Recognition of a Fulvivirga acetyltransferase by a helical minibinder

A valine on a helix of the target, a GNAT family N-acetyltransferase from Fulvivirga, lay at the centre of the site. Side chains from the second and third helices of a 69-residue minibinder gathered around it, with polar and charged contacts to either side. All structures here were predicted, and the binding outcomes were computed from them rather than measured.

Target sequence: MSTPVIESERISLMSTTEPDLDFVTVLESHPDNRHYIMTYTREQHLGVIADSNEQHLIIIDKGTNEKAGFVILGGLNNPHHSLELRRIIVDKKGKGLGTETLQLIKKYCFEILQMHRLWLDVVEDNQKAIYIYASAGFKSEGLLREAAIFDREYKSLKLMSILKNEYLAE

Starting binder: NEKIIRIKELIIIVIFMPLSKEQKEEYLDEIYRLMLQVGNDPNLTEEEREILRDFVAIYNALSDIVERQ

Co-folded model of the target and the binder:
């Protein structure tokens, strides 16, 4: 019997296990996701699960008791208390679940893990994700010019972050 | 597993039937939704998990081909 890492009324974040990776890879395959992330192989996902500095979490919809997405966090042992939201993918059936997951991740980051900073990068072209992150309180802090290759093109990555004091003032 | 059977049928439809781009996209959406349901099945056998991984590879290839039409 597994205990959530953290939960809200509607969702639970659960530590990912190896059988969950079949769901994870299906979710990453959708064009809306596949084209905006550097998809991991199954071996890379297993590496994240095994690494104490990273955290792989399944999003459970409590209403259906089904997997609804996943999250990858990096930098759990970062000496500057700077946590990376490396990946968040939510099944679109759970309307509003992305926003709720972001709020739960912020709570976990600042209240449970006691971090100072939560940051992410996002492909500049992904305007929907940028809007969602900004709405969740993330602020733009820079652009990594042509820092990644997606679909055989060099793409810029927008850096966004939220600080503990900003979270607490919400 | 009836979802696995249906996915196989839909793959055949997308590959072999004379469909418009929009019709292929509708079937690909159904394949995707069924694959998510299979991936959510707690009682999946290892053989069924391997089949699902094969379906994901096929879906990716078909999705790419259809996007470029």

Each round mutated the parent, the best binder up to that point. Round 1 made K8F in helix 1, where the lysine had no lasting contact with the target. The variant showed essentially no change in predicted affinity and was not kept. The phenylalanine also stayed out of the interface, which probably explains the indifference.

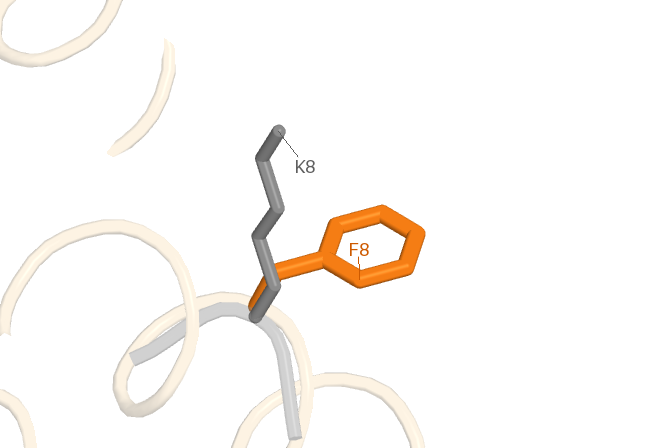
K8F is shown with the old side chain gray and the new one orange, with no target residue (blue in the close-ups) near enough to draw. Throughout, dashed lines are the polar contacts of just the one model drawn; only those that persist from model to model count as bonds in the text.

Round 2 made N60F in helix 3, where the asparagine grazed target S29 and R34. Once it was introduced, the modelled interaction strengthened, and the variant became the parent. The ring rested against both residues, suggesting that a nonpolar group suited the surface offered by the serine and the arginine's aliphatic stem.

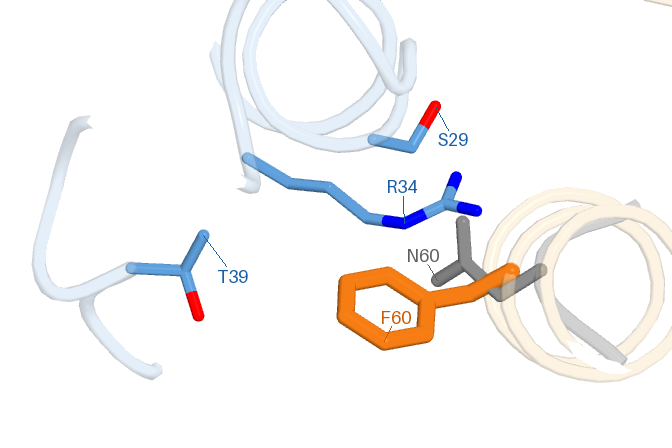
N60F is shown with target S29, R34 and T39.

Round 3 combined G39S/R49Q/Y59L/E67I. The G39 backbone had hydrogen-bonded to target K67, R49 had paired with target E18 and D22, Y59 had covered target S29 and P31, and E67 had engaged target R34 and H35. With these mutations, the binder was predicted to bind far less tightly. S39 met target F23 and I67 met target P31, while Q49 and L59 made only glancing contacts. The lost salt bridges may have mattered, despite a new one from binder D64 to target R34, but no mutation could be blamed alone.

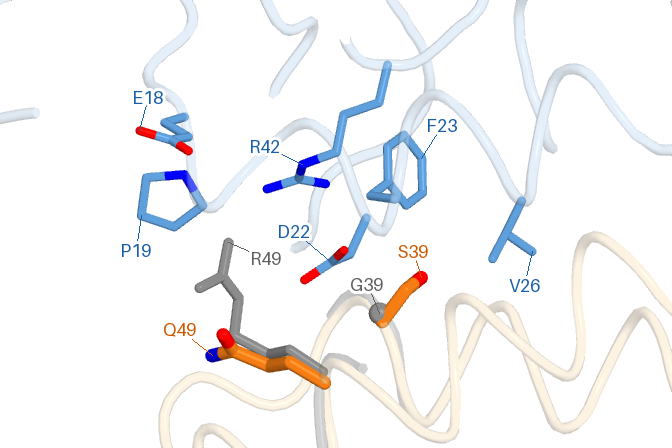
R49Q and G39S are shown with target E18, P19, D22 and F23.

Round 4 made N40S in helix 2. The asparagine had lain against target F23, E66 and K67 and hydrogen-bonded to the K67 backbone. Assessed against the target, the variant showed a loss in predicted affinity. Serine only brushed F23 and K67, and binder G39 also lost its bond to K67, so the shorter side chain probably loosened this end of the helix.

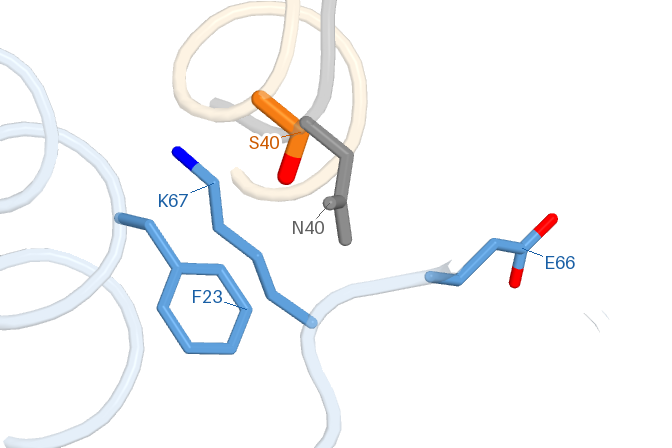
N40S is shown with target F23, E66 and K67.

Round 5 made R53E in helix 3, where the arginine formed a salt bridge with target D22 while lying near the like-charged target R42. Once the charge was reversed, the modelled interaction weakened sharply. Glutamate scarcely reached R42, and binder N40 and R49 lost some packing. In this parent, the bridge may have helped hold neighbouring contacts in place.

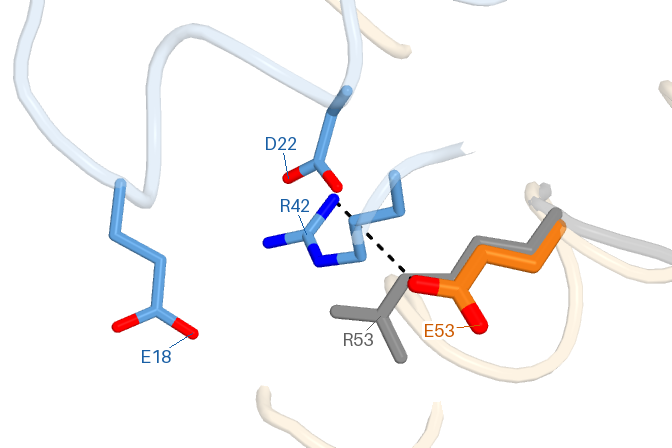
R53E is shown with target E18, D22 and R42.

Round 6 made Y32L in helix 2, where the tyrosine lay against target V26 and H30. With Y32L, the binder was predicted to bind much less tightly. Leucine touched the same residues, so the contacts alone did not explain the loss. A flat aromatic ring may have fitted beside the histidine better than a branched chain.

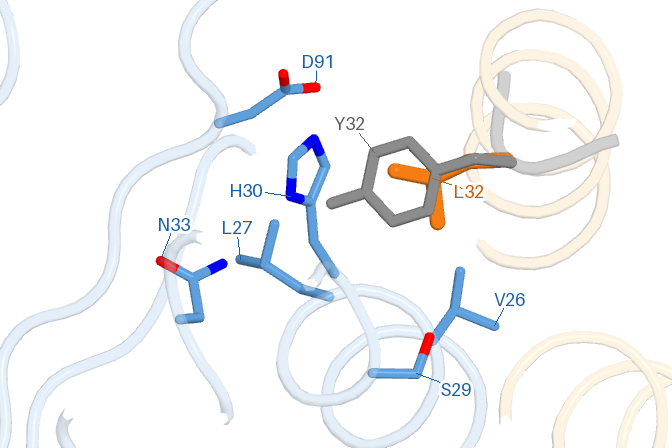
Y32L is shown with target V26, L27 and H30.

Round 7 added I4L/Y32F/N40S/F60V to the parent, still the N60F design. I4 lay outside the interface, Y32 touched target V26 and H30, N40 bonded to target K67, and F60 covered target S29 and R34. The variant showed a gain in predicted affinity, and all four mutations were carried forward. F32 also reached target L27, V60 kept both partners, and L4 made no steady contact. Binder G39 exchanged its bond to K67 for one to the target F23 backbone, and binder D64 paired with R34. S40 again made little contact. Since N40S alone had been unfavourable, the other changes presumably compensated, although their shares could not be separated.

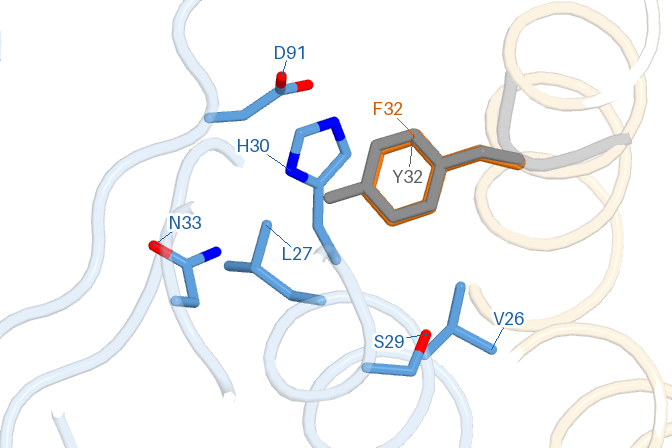
Y32F is shown with target V26, L27 and H30.

Round 8 combined F32H/M35W/L52I/V60L. The first three positions all touched target V26, and V60 lay on target S29 and R34. Once these mutations were introduced, the modelled interaction weakened greatly. The binder could not be placed reliably, so its contacts were unknown. Changing polarity, bulk and branching together may have spoiled the fit around V26.

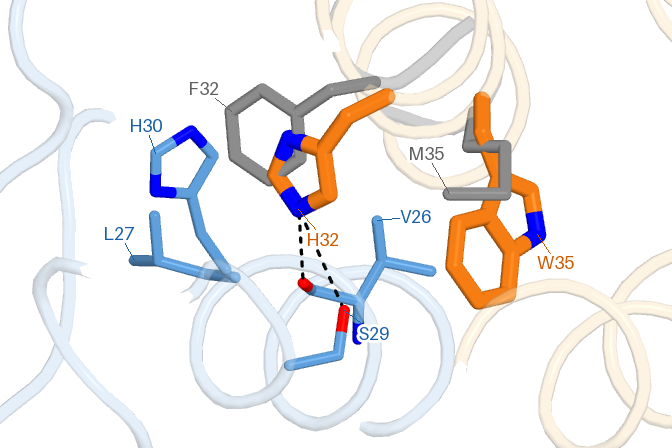
F32H and M35W are shown with target V26, L27, S29 and H30.

Round 9 combined L36Y/R53N/V60E/S63E. L36 had nestled among target F23, V26 and L27, R53 had paired with target D22, and V60 and S63 had both contacted target R34. With this set, the binder was expected to bind far less tightly. Y36 kept F23 and hydrogen-bonded to target D91 but left V26 and L27. N53 lost the salt bridge, E60 kept its packing, and E63 took over from binder E67 in pairing with R34. The new polar contacts perhaps could not repay the lost hydrophobic packing, though no single cause was isolated.

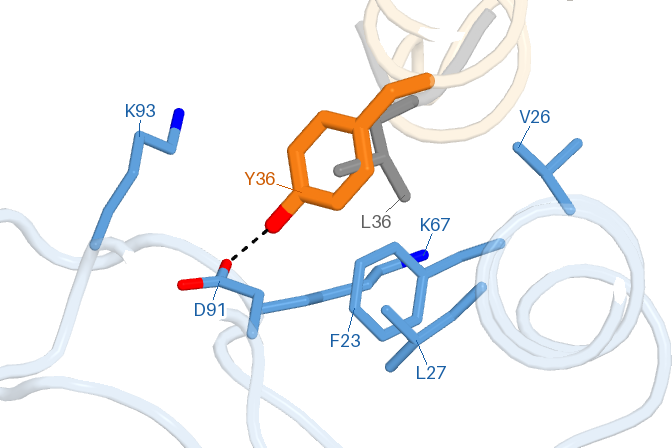
L36Y is shown with target F23, V26, L27 and D91.

Round 10 combined L36Q/G39R/S40L/Y59I. L36 occupied the same hydrophobic patch, G39 bonded to the target F23 backbone, S40 skimmed target F23 and K67, and Y59 rested on target S29. The variant showed a large loss in predicted affinity, and no dependable arrangement of the complex emerged. A polar group at 36 and crowding at 39 were both plausible contributors.

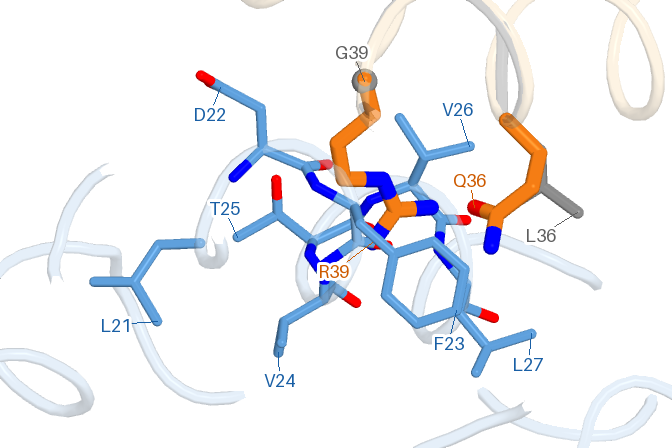
G39R and L36Q are laid onto the parent's pose, beside target D22, F23, V26 and L27.

Round 11 made Y59N, replacing the helix 3 tyrosine that rested on target S29. Once it was introduced, the modelled interaction weakened. Asparagine made no persistent contact, probably because it was too short to span the gap.

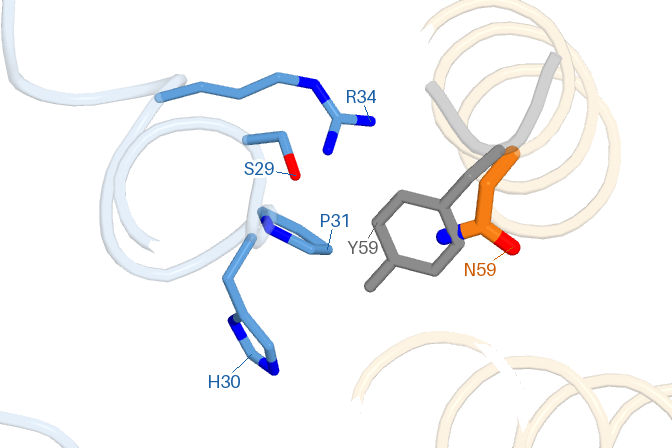
Y59N is shown with target S29, H30, P31 and R34.

Round 12 made S63F, one turn further along, where the serine hydrogen-bonded to target R34. With S63F, the binder was predicted to bind less tightly. F63 and binder Y59 both settled against target P31, but the hydrogen bond disappeared, as did the salt bridge from binder E67 to R34. Polar partners for that arginine seemed worth more than the added packing.

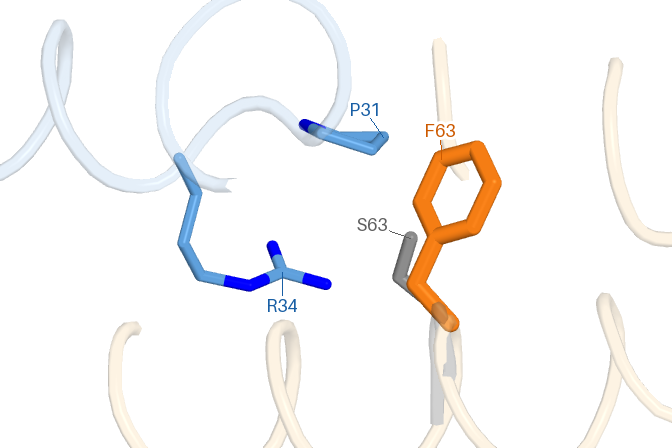
S63F is shown with target P31 and R34.

Round 13 repeated R53E in the round 7 parent, where the arginine still paired with target D22 near target R42. The variant showed essentially no change in predicted affinity and was not kept. E53 sat close to the like-charged D22, and binder R49 lost its own bridge to that residue. These contacts did not explain the tolerance, but the contrast with round 5 suggested that the value of R53 depended on the rest of the binder.

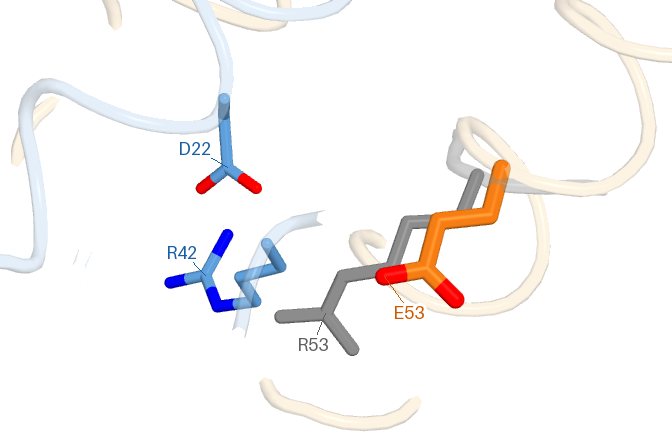
R53E is shown with target D22 and R42.

Round 14 combined Y27N/R53E/V56I/A57S. Binder Y27 and A57 had no regular partners, R53 paired with target D22, and V56 touched target V26. Once these mutations were introduced, the modelled interaction persisted almost unaltered, and the parent was retained. I56 reached target T25 as well as V26, E53 grazed target R42, and N27 and S57 stayed clear of the target. Position 56 apparently had room for a slightly larger aliphatic group.

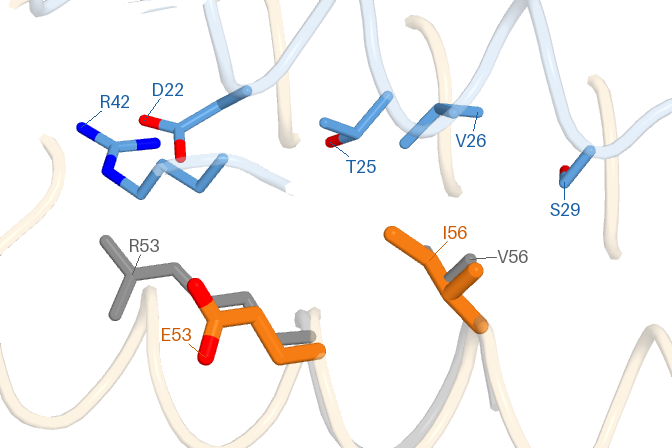
V56I and R53E are shown with target D22, T25, V26 and R42.

Round 15 combined L52S/R53H/D64P/E67D in helix 3. L52 had lain against target D22 and V26, R53 had paired with D22, and both acids had paired with target R34, with E67 also bonding to target H35. With this set, the binder was predicted to bind much less tightly. H53 hydrogen-bonded to D22, but S52 lost V26, P64 could form no salt bridge, and D67 kept R34 without reaching H35. Reduced packing and a helix-disrupting proline could each have contributed.

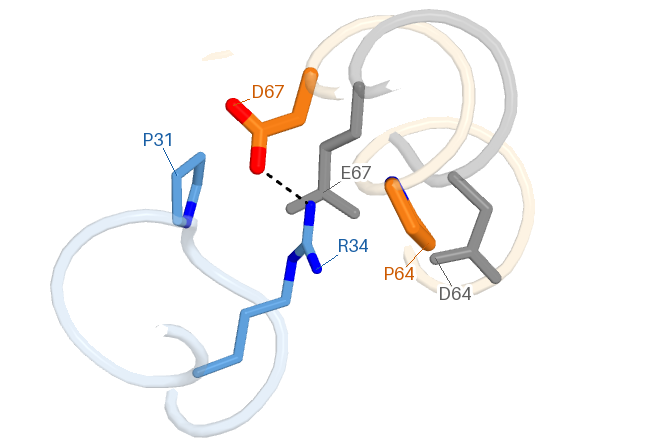
E67D and D64P are shown with target P31 and R34, with the parent laid onto the variant's pose.

Round 16 combined F32V/R49K/R53Q/V56A. F32 had covered target V26, L27 and H30, both arginines had paired with target D22, and V56 had touched V26. The variant showed a large loss in predicted affinity, and its position on the target was uncertain. Shrinking two side chains around V26 may have undermined the core, although the arginine replacements could also have played a part.

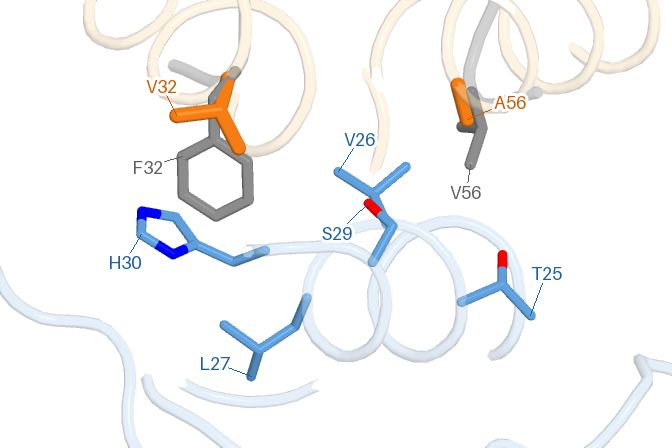
F32V and V56A are shown with target T25, V26, L27 and H30.

The best design was the round 7 variant, which carried I4L/Y32F/N40S/N60V relative to the start and was predicted to bind far better than the starting binder.

Final binder: NEKLIRIKELIIIVIFMPLSKEQKEEYLDEIFRLMLQVGSDPNLTEEEREILRDFVAIYVALSDIVERQ

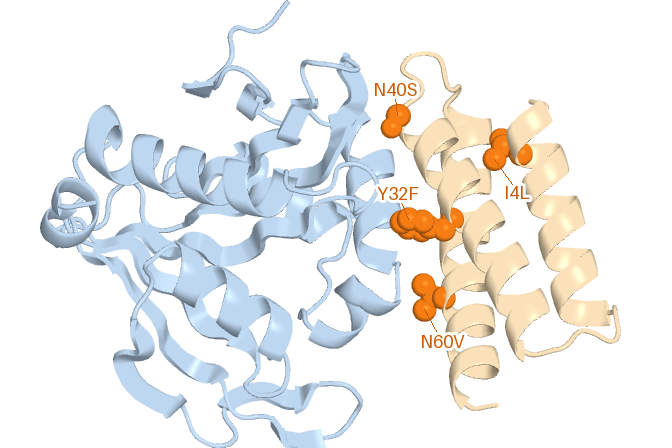
The final complex is shown with the target pale blue, the binder pale orange and the side chains that differ from the start as orange spheres.

The predictions favoured a hydrophobic core over target F23, V26, L27 and H30, with an aromatic ring at binder position 32, leucine at 36 and aliphatic side chains at 35, 52 and 56. Glycine at 39 supplied a backbone hydrogen bond, while tyrosine at 59 and a nonpolar residue at 60 covered target S29. At the edges, binder S63, D64 and E67 provided polar partners for target R34, with E67 also reaching H35. Binder R49 and R53 paired with target D22, although R53 was replaceable in the best design. Single mutations argued against leucine at 32, asparagine at 59 and phenylalanine at 63, and against serine at 40 without accompanying changes. Combined mutations argued, less specifically, against polar or very differently sized residues in the core, bulk at 39 and proline in helix 3.